Engineer: The target is the bacterial NinB protein, or possibly one domain of it: MSFDKKVFILRERRNLDYLLQVIAANWERQVQGGHPLAVTLAEETRNLEQNRLLWALLDEVSEQVDWYGQHLSREEWKDVFTAALKRQKVVPGIDGGFVVCGQRTSTMSKRVFSELVELIYAFGADPAHPVKFSEVVNFVHPEGRCA

The starting design is a 94-residue minibinder: GEELEPLSPEARERISRAFAELGREYVPDPPQAALFGLVFQIAFPYARTRRERLEIVRDYAALIREMAARRGPTEGTRRSLRALEELEREVRRA

The two are predicted to dock like this:
């Protein structure tokens, strides 16, 4: 039984309560299935917080969107969205193919990172390919956050 | 920000087909060709302004012209450029 990676940002009591509900609802079943949950607790730095938000959004897109019969990984969706911001190009490959040139999120300005997050939200709000983003990501401020 | 019209289904199909053909010329795997078209289909409709849409069309046309200059023009590059020209006219009419 598969349990995909989830990220919870604990800023308020309701975030904690929700995390505890998810753990309580799933942990015993996962143990019985031979796939116990692993939990990581860490302080969120500004870069870690931003990266966790991005990857959480990309996980939700990857889990919920089937693009023309194709399942794309979160890394492939990252490459697509970063290329779509006009800062990445599709270029000829050395072997004669095309390469979709994604961008490393750690090299982006805070403004470009905020635009990427807004793009992903806009994509998921389109009824042609709706995405339910978890409550956890709604508490993170992608623009202007300093850490 | 101005309100933007959705891309017409016909324009979406024309550009998707043209970019898929271009991708097949360099990447014979159909999923890669679909990814090439997907980048444009995300960048263009979710642009915030009409000016941004025109810039995206022009940037992709410039990319395709650069590719044609490096590797020689093909039917895929010609069809893609025509599709982008038609799309630019639609954006200007809206």
């Amino acid at each position: 039984m598969s349990f995909d990676k989830k990220v919870f940002i604990l800023r308020e009591r309701r975030n904690l309560d929700y995390l505890l509900q998810v753990i309580a609802a799933n942990w015993e079943r996962q143990v019985q299935g031979g796939h116990p949950l692993a939990v990581t607790l860490a302080e969120e730095t500004r870069n870690l917080e931003q990266n966790r938000l991005l990857w959480a959004l990309l996980d939700e897109v990857s889990e919920q969107v089937d693009w023309y019969g194709q399942h794309l990984s979160r890394e492939e969706w990252k490459d697509v969205f970063t290329a779509a911001l006009k800062r990445q190009k599709v270029v000829p490959g050395i072997d004669g193919g095309f390469v979709v040139c994604g961008q490393r999120t750690s090299t982006m300005s805070k403004r470009v990172f905020s635009e990427l997050v807004e793009l992903i939200y806009a994509f998921g709000a389109d009824p042609a390919h709706p995405v339910k983003f978890s409550e956890v990501v709604n508490f993170v401020h992608p623009e202007g956050r300093c850490a | 920000g101005e309100e933007l019209e959705p891309l017409s289904p016909e324009a979406r199909e024309r550009i998707s087909r043209a970019f898929a053909e271009l991708g097949r010329e360099y990447v014979p795997d159909p999923p890669q060709a679909a990814l090439f078209g997907l980048v444009f289909q995300i960048a263009f409709p979710y642009a915030r302004t009409r000016r941004e849409r025109l810039e995206i069309v022009r940037d992709y046309a410039a990319l395709i012209r650069e590719m044609a200059a490096r590797r020689g023009p093909t039917e895929g590059t010609r069809r893609s450029l025509r599709a982008l020209e038609e799309l630019e006219r639609e954006v200007r009419r809206a």

What does the site look like?

Analyst: The target's helices present a hydrophobic surface, including W77, V80, F81, A84, L119 and F123. Beside it are strands carrying V90, F98 and V100, and a loop with W67, Y68 and L72. The binder lays its second helix along this surface, with its first and third helices reaching the strands. All structures and outcomes here are computed, so every statement about binding is a prediction, not a measurement.

Engineer: With the starting design as the template, what does E25S do?

Analyst: The binder's E25, in the first helix, has no lasting contact with the target. Predicted binding is essentially unchanged. Serine makes no contact either, which probably explains the indifference, although the binder's Q32 now meets the target's G97.

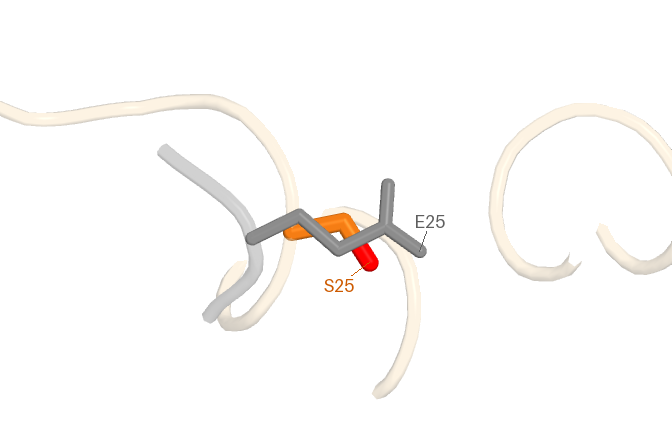
E25S, with the old binder laid onto the new pose and the old side chain gray and the new one orange; target residues, blue in the close-ups, are too distant to be drawn here. These views use one predicted model apiece and draw its polar contacts as dashes; a bond that most other predictions lack is treated as absent in the text.

Engineer: What about Y46R, in the second helix?

Analyst: Y46 rests against the target's L119, A122 and F123 and hydrogen-bonds to D126 and H129. The change is predicted to be tolerated, with no real gain. Arginine keeps only L119, while the binder's E13 and S16 pick up the target's Y68. Those contacts, or a positive charge near the target's D126, may offset the missing ring. The template stays.

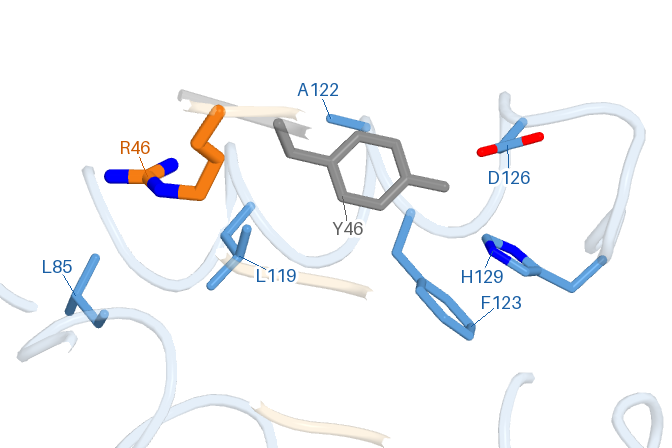
Y46R beside target residues L85, L119, A122, F123, D126 and H129.

Engineer: And D59N?

Analyst: D59 sits in the binder's third helix without a steady partner on the target. Predicted affinity holds about level. The neutral amide finds no partner either, and a new salt bridge from the binder's E52 to the target's R87 brings no evident benefit.

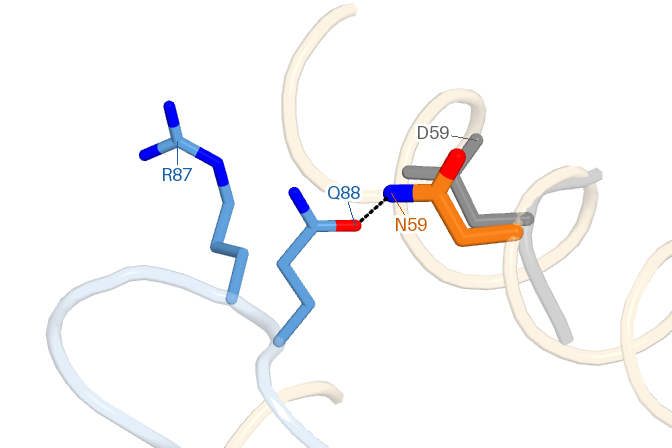
D59N near target residues R87 and Q88, with the old binder laid onto the new pose.

Engineer: How does L22Y fare?

Analyst: L22, in the first helix, leans on the target's F98. The candidate comes out about even with the template in predicted binding. Its placement on the target is uncertain, however, so there is no telling whether the two rings meet. Leucine stays.

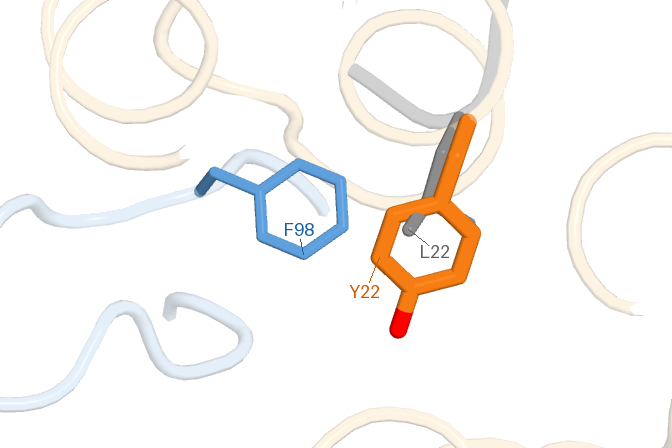
L22Y and the target's F98, with the variant laid onto the earlier design's pose.

Engineer: What happens with I42W?

Analyst: I42, in the second helix, nestles among the target's F81, A84, L119 and F123. Tryptophan is predicted to destabilize the complex. No reliable binding arrangement emerges, so its contacts are unknown, but a plausible inference is that the double ring is too bulky for this pocket.

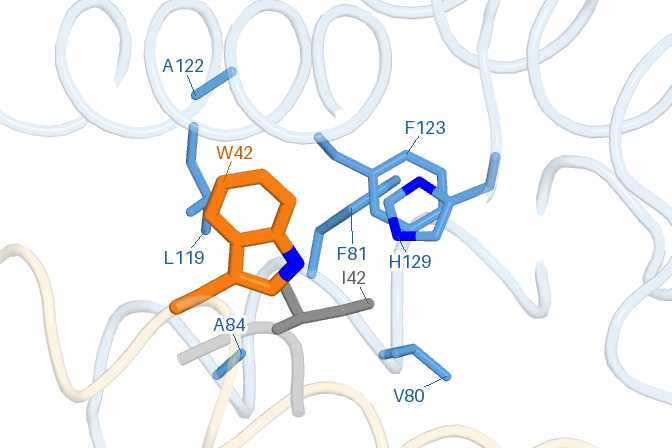
I42W among target residues V80, F81, A84, L119, A122, F123 and H129.

Engineer: What does E55I bring?

Analyst: E55, in the third helix, has no persistent target contact. There is neither a predicted gain nor a loss to speak of. Isoleucine only grazes the target's R87, probably burying too little surface to matter. The binder's S16 also hydrogen-bonds to the target's Y68, but the template is unchanged.

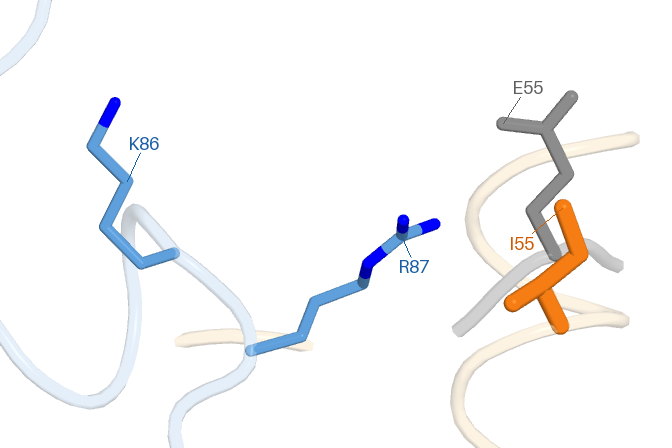
E55I near target residues K86 and R87.

Engineer: And D59E, which lengthens the acid?

Analyst: The template's D59 is still without a regular partner. Predicted binding stays much the same. Glutamate reaches nothing consistently, though the bond from the binder's S16 to the target's Y68 appears again. Together with D59N, this suggests that neither charge nor length matters much here in this template.

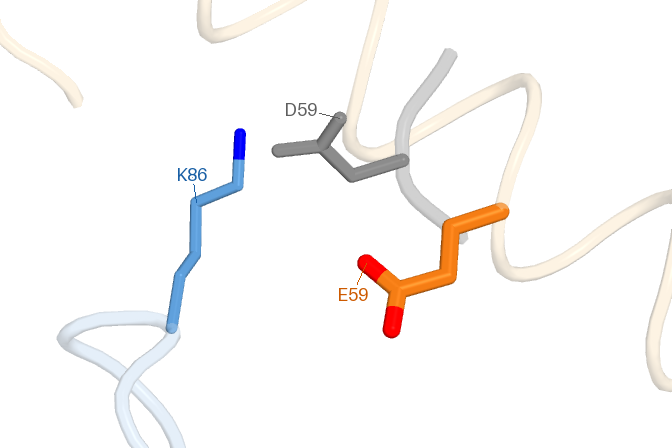
D59E near the target's K86.

Engineer: What about R53Y?

Analyst: R53 is another third-helix residue with no stable hold on the target. Predicted affinity decreases, and the candidate cannot be placed with confidence. The contacts don't explain the loss. Arginine might support the binder's own fold or a useful charge balance, but that is conjecture.

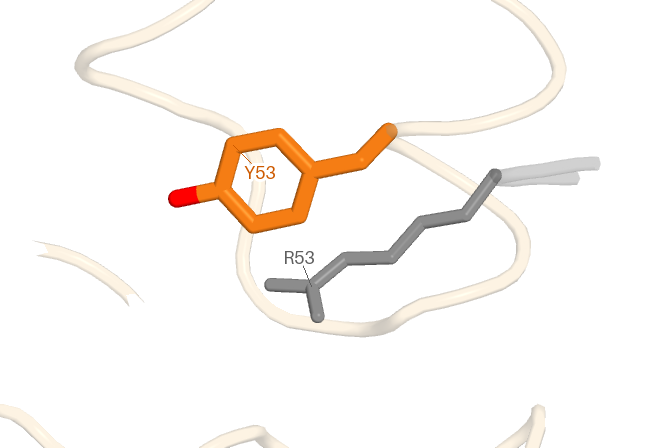
R53Y, with the variant laid onto the earlier design's pose and no target residue close enough to draw.

Engineer: How does L35M fare?

Analyst: L35, early in the second helix, touches the target's L72. The change is a predicted gain, and this candidate becomes the template. Methionine keeps L72 and extends to E76, V80 and V100. Its long, unbranched side chain probably threads between the target's helix and strand where leucine falls short. The binder's S16 and A34 also gain contacts, with the target's Y68 and Q70 respectively.

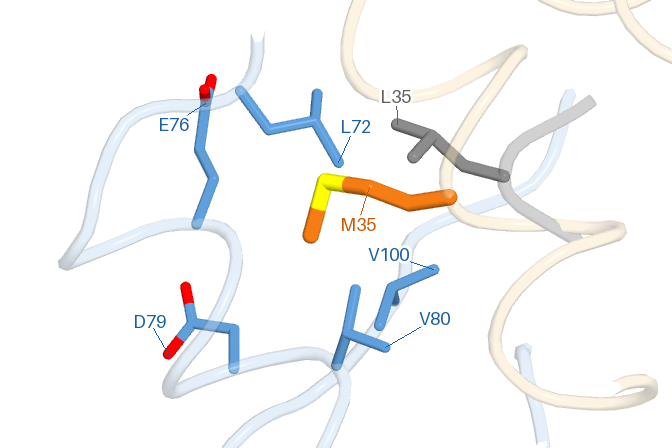
L35M among target residues L72, E76, D79, V80 and V100.

Engineer: On that template, what does A20L do?

Analyst: A20, in the first helix, makes no sustained target contact. Predicted binding is stronger with leucine, so it is carried forward alongside M35. L20 lies against the target's Y68, and covering that aromatic ring with a larger nonpolar group is the likely benefit. The binder's R17 also meets Y68, and its P31 meets L72. The gain comes despite S16 and Q32 losing hydrogen bonds, E52 leaving the target's R87, and the binder's D29 approaching the like-charged E76.

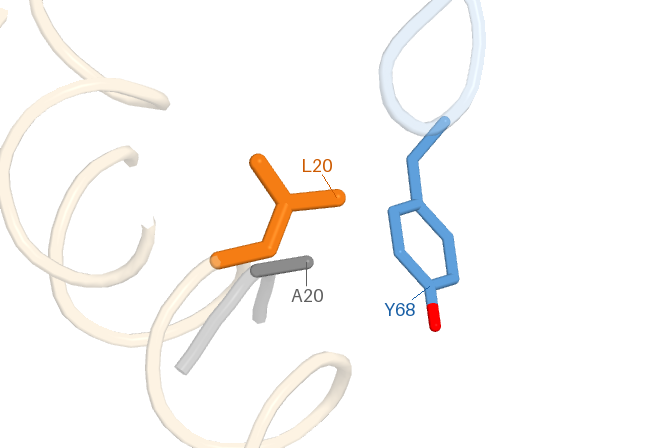
A20L beside the target's Y68.

Engineer: And E5R, a charge reversal?

Analyst: E5 lies in the loop at the binder's beginning and has no steady contact with the target. Predicted affinity hardly moves. Arginine is equally unengaged, so this position seems too remote for its charge to count. The template keeps glutamate.

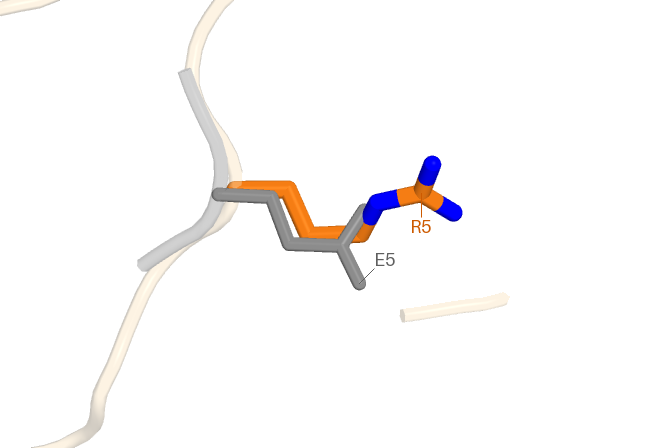
E5R, with no target residue near enough to be drawn.

Engineer: What happens with L20T?

Analyst: L20 covers the target's Y68. Threonine is predicted to be damaging, so leucine stays. T20 only brushes W67 and Y68, and the binder's P31 loses L72. New hydrogen bonds from the binder's R24 and Q32 to the target's backbone do not make up the difference. Like alanine, threonine is probably too short to cover the ring.

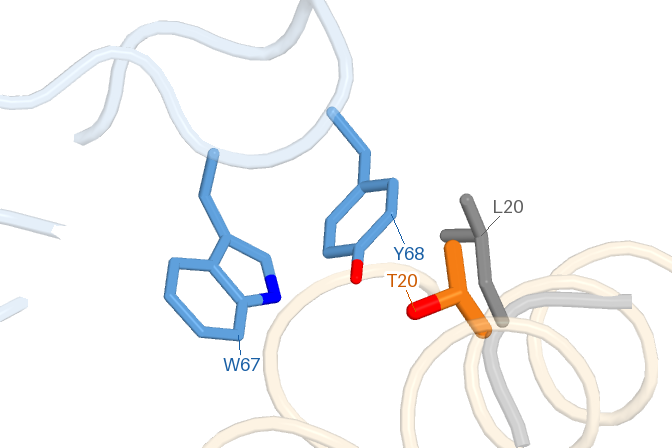
L20T near target residues W67 and Y68.

Engineer: What about Q32R?

Analyst: In this template Q32, near the start of the second helix, hydrogen-bonds to the target's E76. The result is a large predicted gain, and the new template carries A20L/Q32R/L35M. Yet R32 makes only glancing contact with the target's F98 and shows no salt bridge to E76. Elsewhere, the binder's V39, A43 and I56 gain the target's K89, while its E55 loses a salt bridge to R87. A shift in seating could help, as could positive charge near the target's E76 and the binder's D29, but arginine's own contacts don't explain so large an effect.

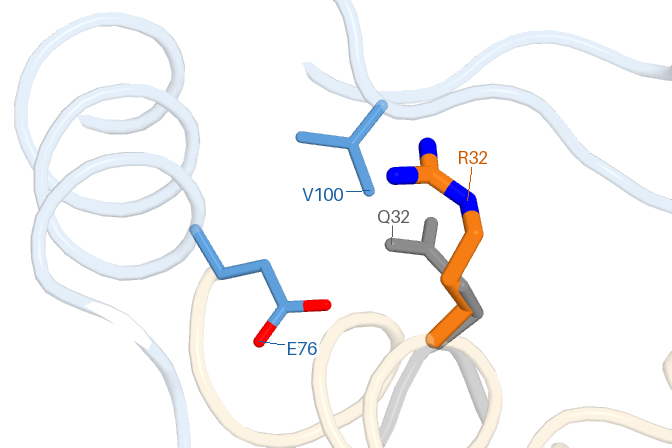
Q32R near target residues E76 and V100.

Engineer: How does the smaller side chain in I42V fare?

Analyst: I42 still occupies the pocket of the target's F81, A84, L119 and F123. Valine is predicted to be tolerated, without improving on the template. It retains those partners and adds V80, so the pocket apparently accepts a slightly smaller aliphatic group.

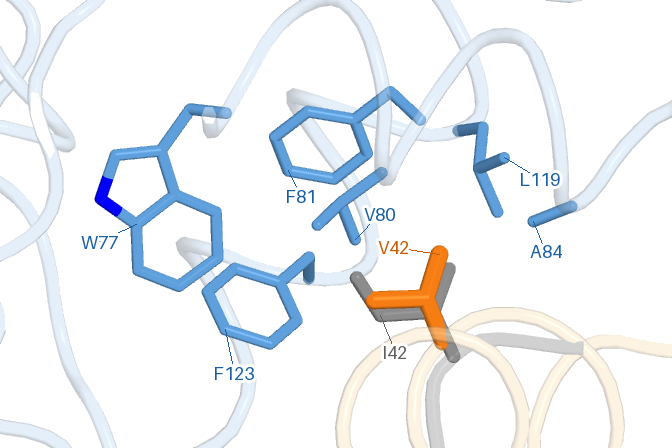
I42V among target residues W77, V80, F81, A84, L119 and F123.

Engineer: And I42L?

Analyst: This replaces the same pocket isoleucine with its isomer. Predicted binding is again about equal, and isoleucine stays. Leucine touches the target's V80, F81 and F123 but gives up A84 and L119, while the binder's P31 and I56 lose their contacts. Considering tryptophan and valine too, modest size seems to matter more than exact branching.

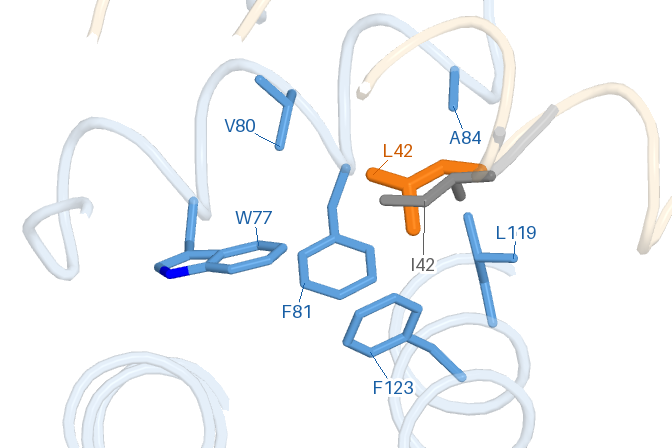
I42L among target residues W77, V80, F81, A84, L119 and F123.

Engineer: What does M35I do?

Analyst: In the current template M35 spans the target's E76, V80 and V100. Predicted affinity decreases sharply, so methionine is kept. Isoleucine retains only V80. The binder's Y26 also loses the target's G97, and its V39 and A43 lose K89. Both isoleucine and leucine are shorter and branched, which suggests that this position needs reach and flexibility as well as hydrophobicity.

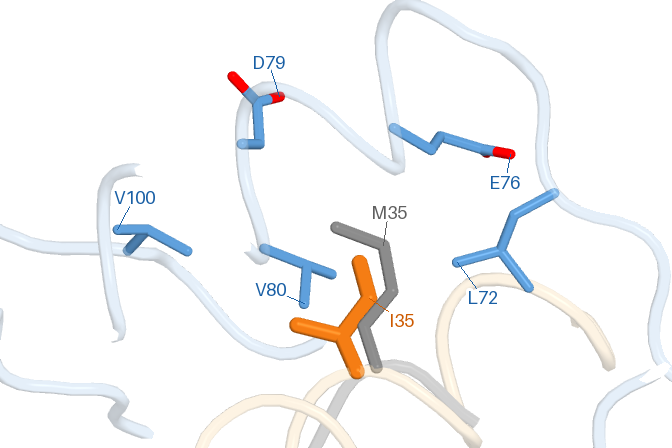
M35I among target residues L72, E76, D79, V80 and V100.

Engineer: And Y46E?

Analyst: Y46 lies over the target's L119, A122 and F123 and hydrogen-bonds to D126. Glutamate gives a predicted loss and is not kept. It touches only L119, and the binder's contacts with the target's K89 disappear, although its L38 gains L72. Arginine also kept only L119 but was tolerated, albeit on an earlier template. Losing the ring is therefore probably not the whole explanation, and a negative charge near the target's D126 may add repulsion.

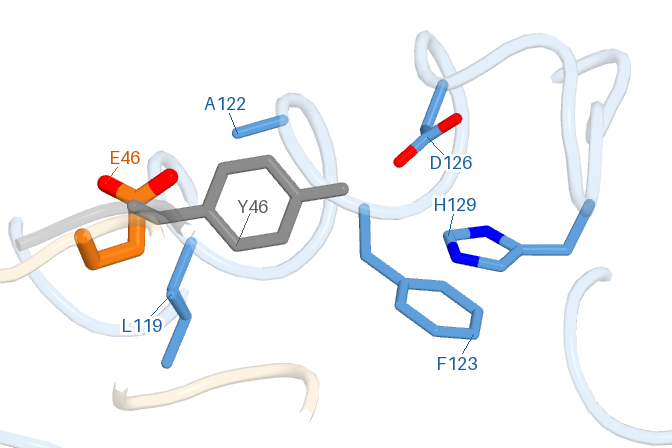
Y46E beside target residues L119, A122, F123, D126 and H129.

Engineer: Which design comes out best overall?

Analyst: The one carrying A20L/Q32R/L35M, which has a confidently modelled interface and far stronger predicted binding than the start. Its sequence is: GEELEPLSPEARERISRAFLELGREYVPDPPRAAMFGLVFQIAFPYARTRRERLEIVRDYAALIREMAARRGPTEGTRRSLRALEELEREVRRA

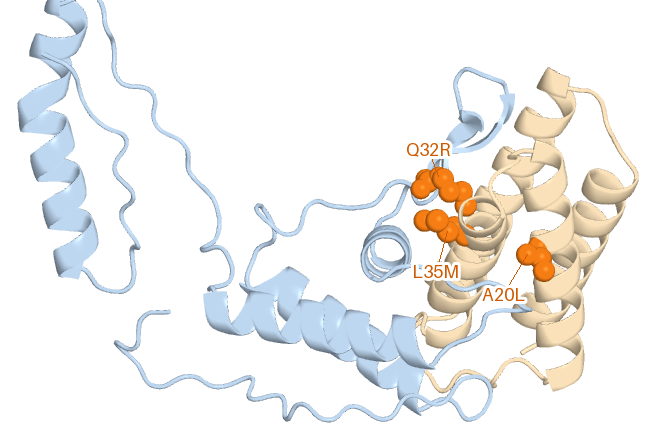
The final complex, with the target pale blue, the binder pale orange and the side chains that differ from the start shown as orange spheres.

Engineer: So what does this target want from a binder?

Analyst: The predictions favor a hydrophobic face on the binder's second helix, made of M35, F36, L38, V39, I42, A43 and Y46. Position 35 does best with long, flexible methionine reaching the target's V80 and V100. Position 42 suits isoleucine, valine or leucine against the target's F81 and F123. At 46, tyrosine provides both nonpolar contact and a hydrogen bond, though arginine was tolerated. The rest of that face was not varied, so only the modelled contacts support its role.

Around this core, the predictions favor leucine at 20 to cover the target's Y68, and strongly favor arginine at 32, for reasons that remain uncertain. They disfavor alanine or threonine at 20, branched replacements at 35, tryptophan at 42, glutamate at 46 and tyrosine at 53. The changes tried at binder positions 5, 25, 55 and 59, where the new side chains had little or nothing to touch, offer no predicted advantage.